Student: The target is an HNH endonuclease from Bacilli.

Target sequence: MAAPRKHIRILKTKEIEGMDMLWKTGTATREQMEREYNIKGDRLKKLCHSGYLEERTGKIVLGEKGIEKFKKEGKEYQYKTGINNAKHDIRLSEKYISLPKETRETWKTEKQLHSEAQKNPKYDDFKKRIVESHPQGKFQPTPDGAVYSEAHGGYIAIEVTTRNYKEIDIQQKQEFAKTFLSGYEQL

Starting minibinder: AKIKLEASNEAKVRGFRRFVERLAAEHAEDDDDDNDLVVLLDEDAGQDDLADTEAELRRRLRR

The two are predicted to dock like this:
């Protein structure tokens, strides 16, 4: 628990945009936060001390006060992250930063994709196909996120894969995108 | 620069909102969105908080 928090009453819009990225992707580096959102040096320290951000070992996540702010504004579907996922999240954040700001606004998190798929009439048949095709595998079909693509005329999945991803895990994500979305981009 | 006010109790901050809107109009010709600001006032904000916030806004908008 931090010592007495600093009170911040004025944020730059870019700082809120950086917090919004962290809500969507989980984790960023200091370099990403500085490069895209101009959050650096003493200002970064102040945002962390205030509780809007949190820094551990050069990795920046959304802090408790940032989470509370977005929840009060009605945001849902925060991207769930853990300390062991930093390398994954950082690659997702770099993809996010590469997108036009208008495209970033369309971003759906993993939780949102999962929620929308469960409400889709195709979901039960989708789940049966995955379970029957992979009877001994874990059911983990939802991509890391998605954005709207004009070129595809719909949402495309964005998935970060690691060296430890099994082909069965990748196939579930691809089948999700084929069933519920308009494309799939693997990083 | 665009300056927005986010307040939990709009009736309590009505006069301050007019101040923020006037200040935004004074700085409207600055196209640099790096200076776009959001002012945050929670339901606990009192007159000292408003005064402190006004002073900070004026500091940030000086060149």
């Amino acid at each position: 628990m931090a010592a007495p928090r600093k009170h911040i009453r004025i944020l730059k819009t870019k700082e809120i945009e950086g917090m919004d990225m962290l809500w969507k992707t989980g984790t960023a580096t200091r370099e990403q936060m500085e490069r895209e959102y101009n959050i650096k040096g003493d200002r970064l320290k102040k945002l962390c001390h205030s509780g809007y951000l949190e820094e551990r070992t050069g990795k920046i996540v959304l802090g408790e006060k940032g989470i509370e702010k977005f929840k009060k504004e009605g945001k849902e579907y925060q991207y769930k992250t853990g300390i062991n996922n930093a390398k994954h999240d950082i690659r997702l954040s770099e993809k996010y930063i590469s997108l036009p700001k208008e495209t970033r606004e369309t971003w759906k998190t993993e939780k949102q994709l999962h929620s929308e798929a469960q409400k889709n009439p195709k979901y039960d048949d989708f789940k049966k196909r995955i379970v029957e095709s992979h009877p001994q595998g874990k059911f983990q079909p939802t991509p890391d996120g998605a954005v709207y693509s004009e070129a595809h005329g719909g949402y495309i999945a964005i998935e970060v894969t690691t060296r430890n991803y099994k082909e069965i895990d990748i196939q579930q994500k691809q089948e999700f995108a084929k069933t519920f979305l308009s494309g799939y981009e693997q990083l | 620069a665009k300056i927005k006010l986010e307040a939990s109790n709009e009736a309590k901050v009505r006069g301050f909102r007019r101040f923020v809107e006037r200040l935004a109009a004074e700085h409207a010709e600055d196209d640099d969105d790096d200076n776009d600001l959001v002012v945050l006032l929670d339901e606990d904000a009192g007159q000292d908080d408003l005064a402190d916030t006004e002073a900070e806004l004026r500091r940030r908008l000086r060149r």

Every structure and outcome here is a computational prediction, and none comes from an experiment.

Is S to E at binder position 8 predicted to be harmful or helpful?

Tutor: Harmful, apparently, so the start remains the working design. The binder's S8 sits in a loop without lasting target contact. The variant cannot be placed reliably on the target, so contacts offer no explanation.

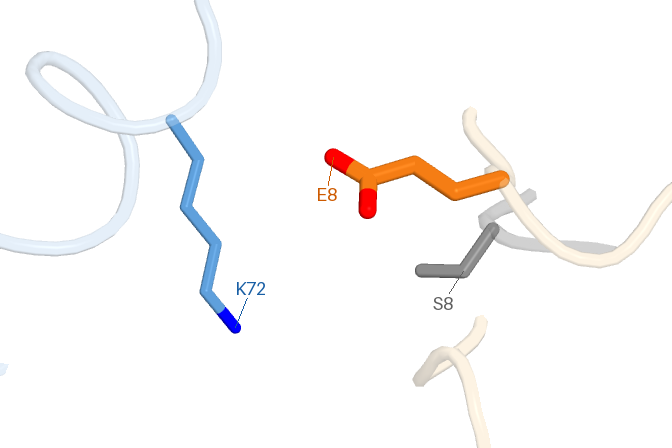
S to E at position 8 with target K72, showing the old side chain in gray, the new in orange and the target in blue. The close-ups each come from a single predicted structure, whose polar contacts are dashed; some don't hold up in repeat predictions, and the text doesn't count them.

Student: Does D to P at position 33 lose or gain affinity?

Tutor: It gains predicted affinity and is carried forward. The binder's loop residue D33 only grazes target K14 and K101, and proline makes no persistent contact. Proline restricts the backbone, so it may steady the loop.

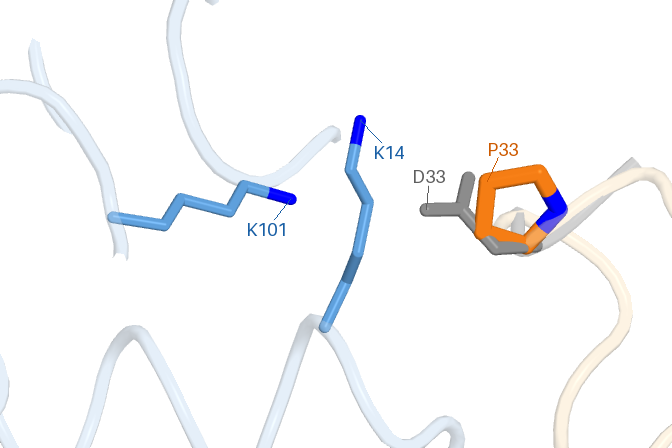
D to P at position 33, with target K14 and K101.

Student: Is the variant with A to V at position 45 worse at binding than the working design?

Tutor: No, it is predicted to be better, and it is kept. This loop position gives up a faint contact with target R9, while binder L40 shifts its packing from target R9 to K69. Valine has no stable contact itself, so the benefit may be indirect.

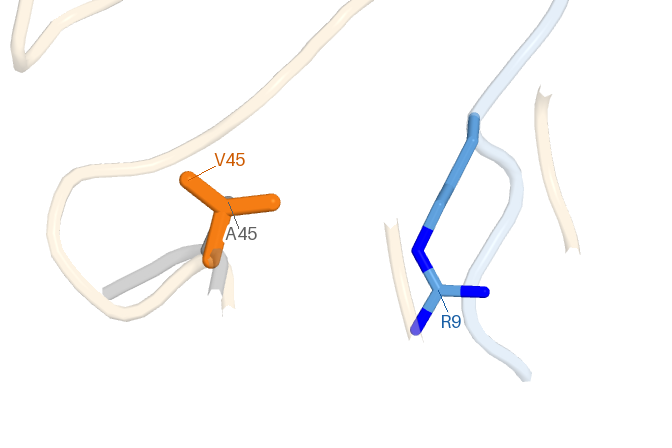
A to V at position 45, with target R9.

Student: How does L to W at position 40 stack up against the working design?

Tutor: Behind it in predicted binding, so leucine stays. Both residues, in the binder's second strand, form a backbone hydrogen bond with target R9 and lie against target K69. Tryptophan trades contact with target L11 for Y52, suggesting that its large ring fits less well beside the target's strand.

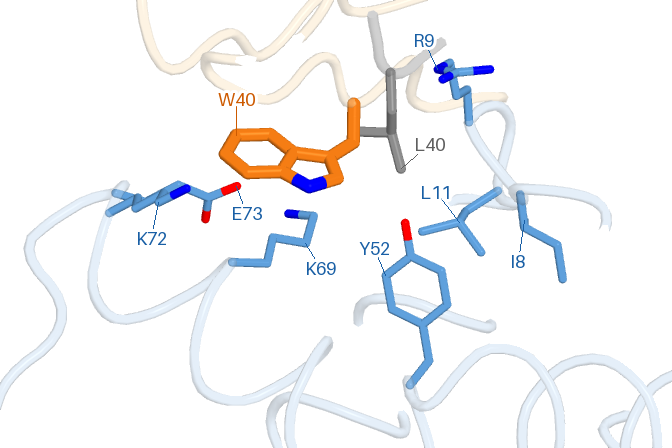
L to W at position 40, with target residues including R9, L11, Y52 and K69.

Student: Is D to I at position 34, together with E to Q at position 56, harmful or helpful?

Tutor: Very harmful, by prediction, and neither is kept. In the working design, loop residue D34 forms a salt bridge with target K14, and E56 in the second helix rests on target I10. The variant has no dependable bound structure. Losing the salt bridge could matter, but the two effects cannot be separated.

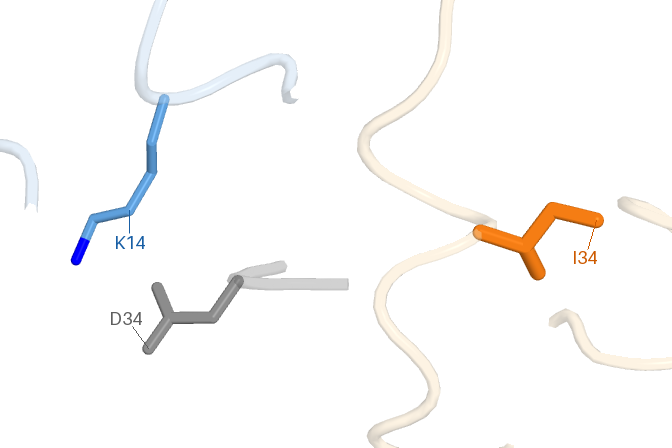
D to I at position 34, overlaid on the working design's pose, with target K14.

Student: Does E to M at position 56 alone lose or gain affinity?

Tutor: It loses a great deal of predicted affinity, so glutamate stays. Methionine still meets target I10, and binder V39, L40 and L41 gain packing against target I10, R9 and I8, respectively. However, binder D49 loses its packing and salt bridge with target R9, and binder T53 leaves target I10. Extra strand contact seems a poor exchange for the helix's hold.

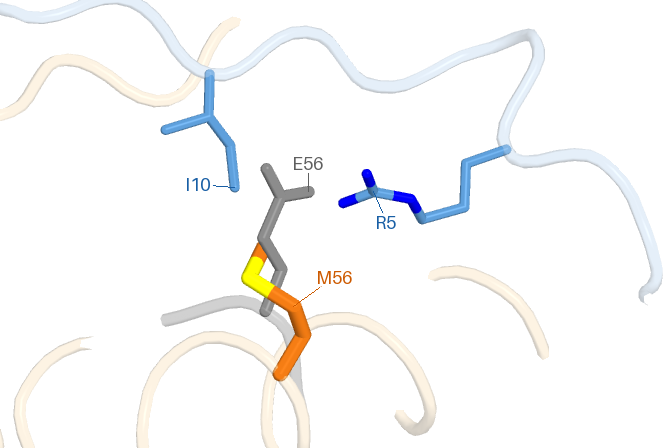
E to M at position 56, with target R5 and I10.

Student: Is the variant with A to V at position 1 and S to E at position 8 worse at binding?

Tutor: No, it is predicted to be better and becomes the working design. Binder position 1 has no lasting target contact either way, while E8 gains a salt bridge with target K72. That pairing plausibly helps, but E8 alone fares worse in the starting design. Valine or the substitutions adopted since may matter, so neither new residue earns sole credit.

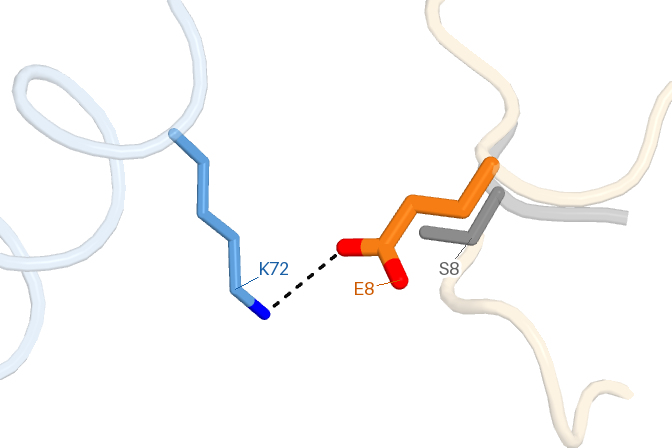
S to E at position 8, with target K72.

Student: How does G to T at position 46 compare with the working design?

Tutor: Roughly level in the predictions, so glycine stays. Neither residue engages the target steadily from this loop, which fits the outcome.

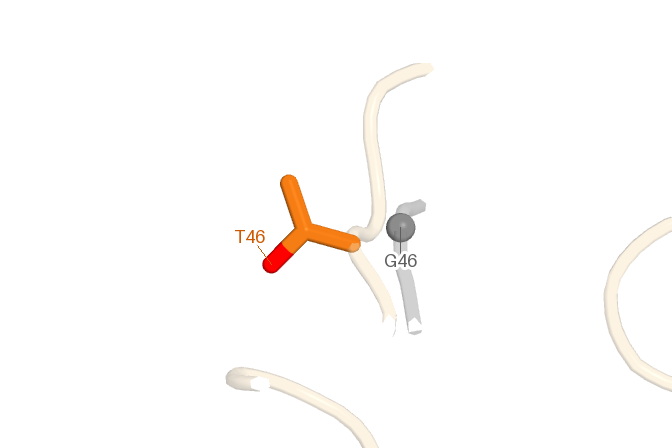
G to T at position 46, with no target residue near enough to draw.

Student: Does E to N at position 6, with L to M at position 57, hurt or help?

Tutor: It is predicted to hurt, and both are dropped. E6, in the binder's first strand, forms a salt bridge with target K69, though it lies near the like charge of target E73. Asparagine loses that bridge and merely brushes E73. On the binder's second helix, M57 covers target I10 as leucine does. The lost bridge is a likely cause, but methionine may contribute.

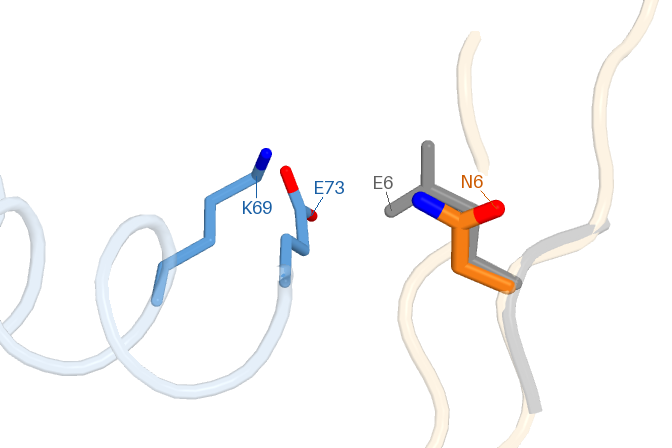
E to N at position 6, with target K69 and E73.

Student: Does affinity fall or rise with D to P at position 36?

Tutor: Predicted affinity falls sharply, so aspartate stays. This loop position keeps its backbone hydrogen bond with target T13, and proline adds packing and further hydrogen bonding there. Binder N35 also gains contacts with target K12, T13 and K14. Yet binder D34 loses its packing and salt bridge with K14, suggesting a costly rearrangement of the loop.

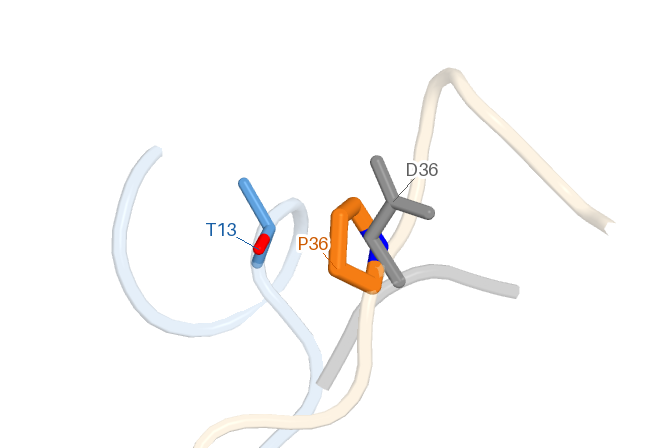
D to P at position 36, with target T13.

Student: Does L to V at position 40 make binding worse?

Tutor: No, predicted binding is about equivalent, and leucine is retained. Valine preserves the backbone bond to target R9 but gives up leucine's packing against target L11, Y52 and K69. Binder L41 gains contact with R9, which may compensate.

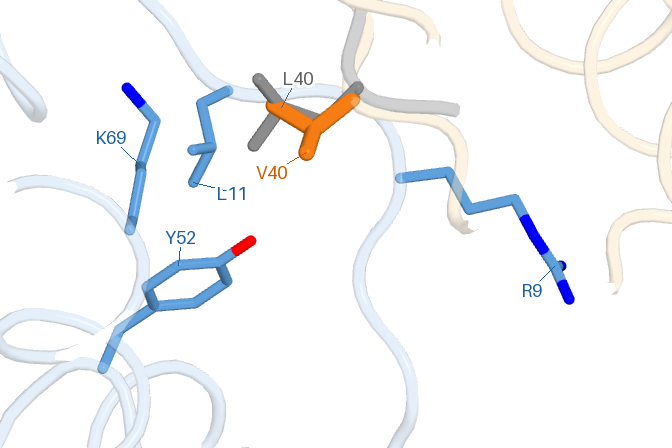
L to V at position 40, with target R9, L11, Y52 and K69.

Student: How does E to S at position 10, plus L to V at position 40, stack up?

Tutor: Roughly level again by prediction, so neither is adopted. Position 10, in the binder's first helix, has no regular target contact with either residue. Valine again keeps the backbone bond and sheds the packing, suggesting that leucine's extra reach is dispensable.

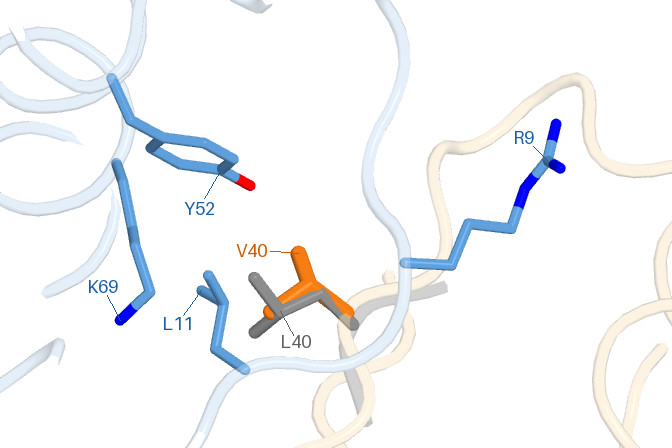
L to V at position 40 in the double variant, with target R9, L11, Y52 and K69.

Student: Is E to D at position 8, with D to N at position 36, harmful or helpful?

Tutor: Neither, according to the predictions, and the working design stands. The binder's shorter D8 still forms the salt bridge with target K72, and N36 keeps the backbone bond to target T13. Position 36 seems not to need a charge, at least in this pairing.

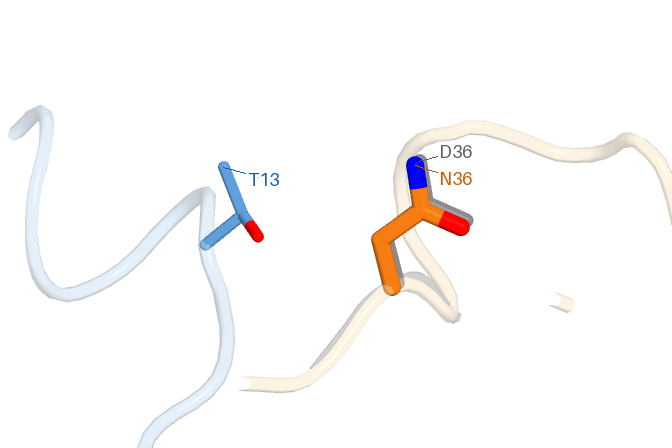
D to N at position 36, with target T13.

Student: Does V to M at position 39 lose or gain affinity?

Tutor: It loses predicted affinity and is set aside. Valine, in the binder's second strand, only skims target R9 and I10. Methionine settles against I10, while binder L41 reaches target I8 and binder D42 hydrogen-bonds with target H7. But binder D49 and T53 lose their hold on R9 and I10, as with methionine at position 56. The longer side chain may displace the helix.

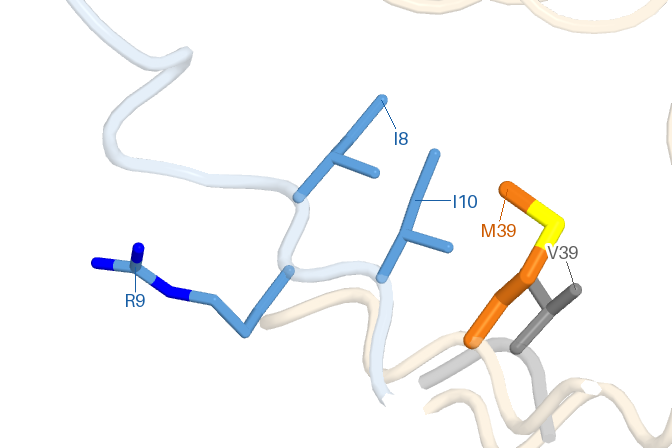
V to M at position 39, with target I8, R9 and I10.

Student: Is the variant with D to L at position 36 worse at binding?

Tutor: Yes, it is predicted to be far worse, so aspartate remains. Leucine keeps the backbone bond and adds packing against target T13, but binder L37 loses contact with target K12. With proline also unfavorable and asparagine tolerated, this position appears to prefer a small polar side chain.

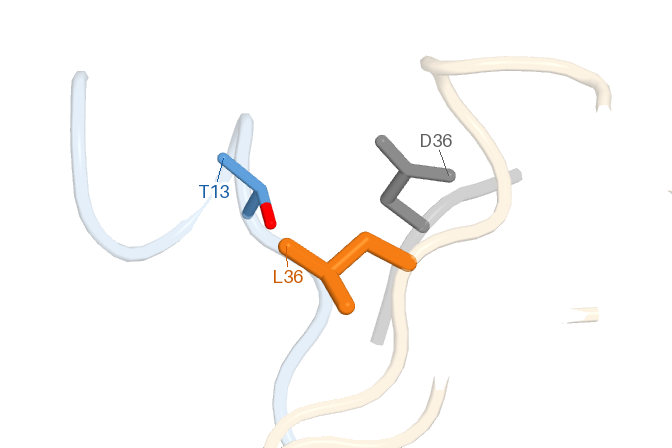
D to L at position 36, with target T13.

Student: Which design ranks best overall?

Tutor: The one carrying A to V at position 1, S to E at position 8, D to P at position 33 and A to V at position 45. Its predicted binding is far better than the start's, and its interface is modelled with confidence.

Final sequence: VKIKLEAENEAKVRGFRRFVERLAAEHAEDDDPDNDLVVLLDEDVGQDDLADTEAELRRRLRR

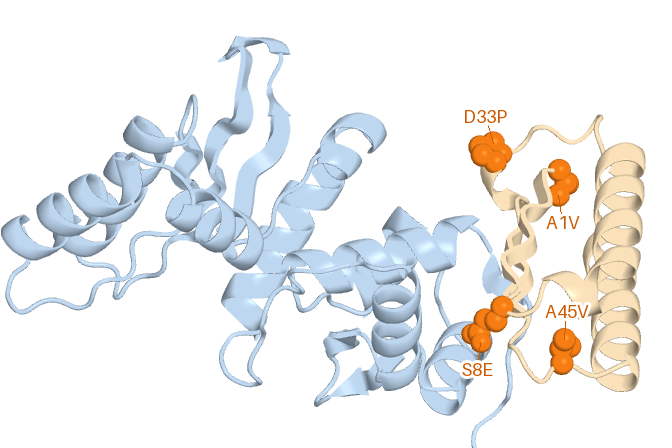
The final complex, with the target pale blue, the binder pale orange and the side chains that differ from the start as orange spheres.

Student: What does this target want from a binder?

Tutor: The predictions favor backbone pairing along the target's strand, with binder D36, V38 and L40 bonding to target T13, L11 and R9. Nonpolar side chains support it: binder L37 lies against target I10 and K12, and binder V38 against target I16. The binder's second helix also surrounds I10 with T53, E56, L57 and R60.

Around that core, they favor acidic residues facing the target's positive charges: binder E6 with K69, E8 or D8 with K72, D34 with K14, and D49 with R9. They also favor a small polar residue at binder position 36, leucine or valine at 40, and proline at 33 and valine at 45, although those two make no lasting contact.

They disfavor tryptophan at 40, proline or leucine at 36, and methionine at 39 or 56. Each of these adds contacts while sacrificing existing ones, so new packing is best judged by what it displaces.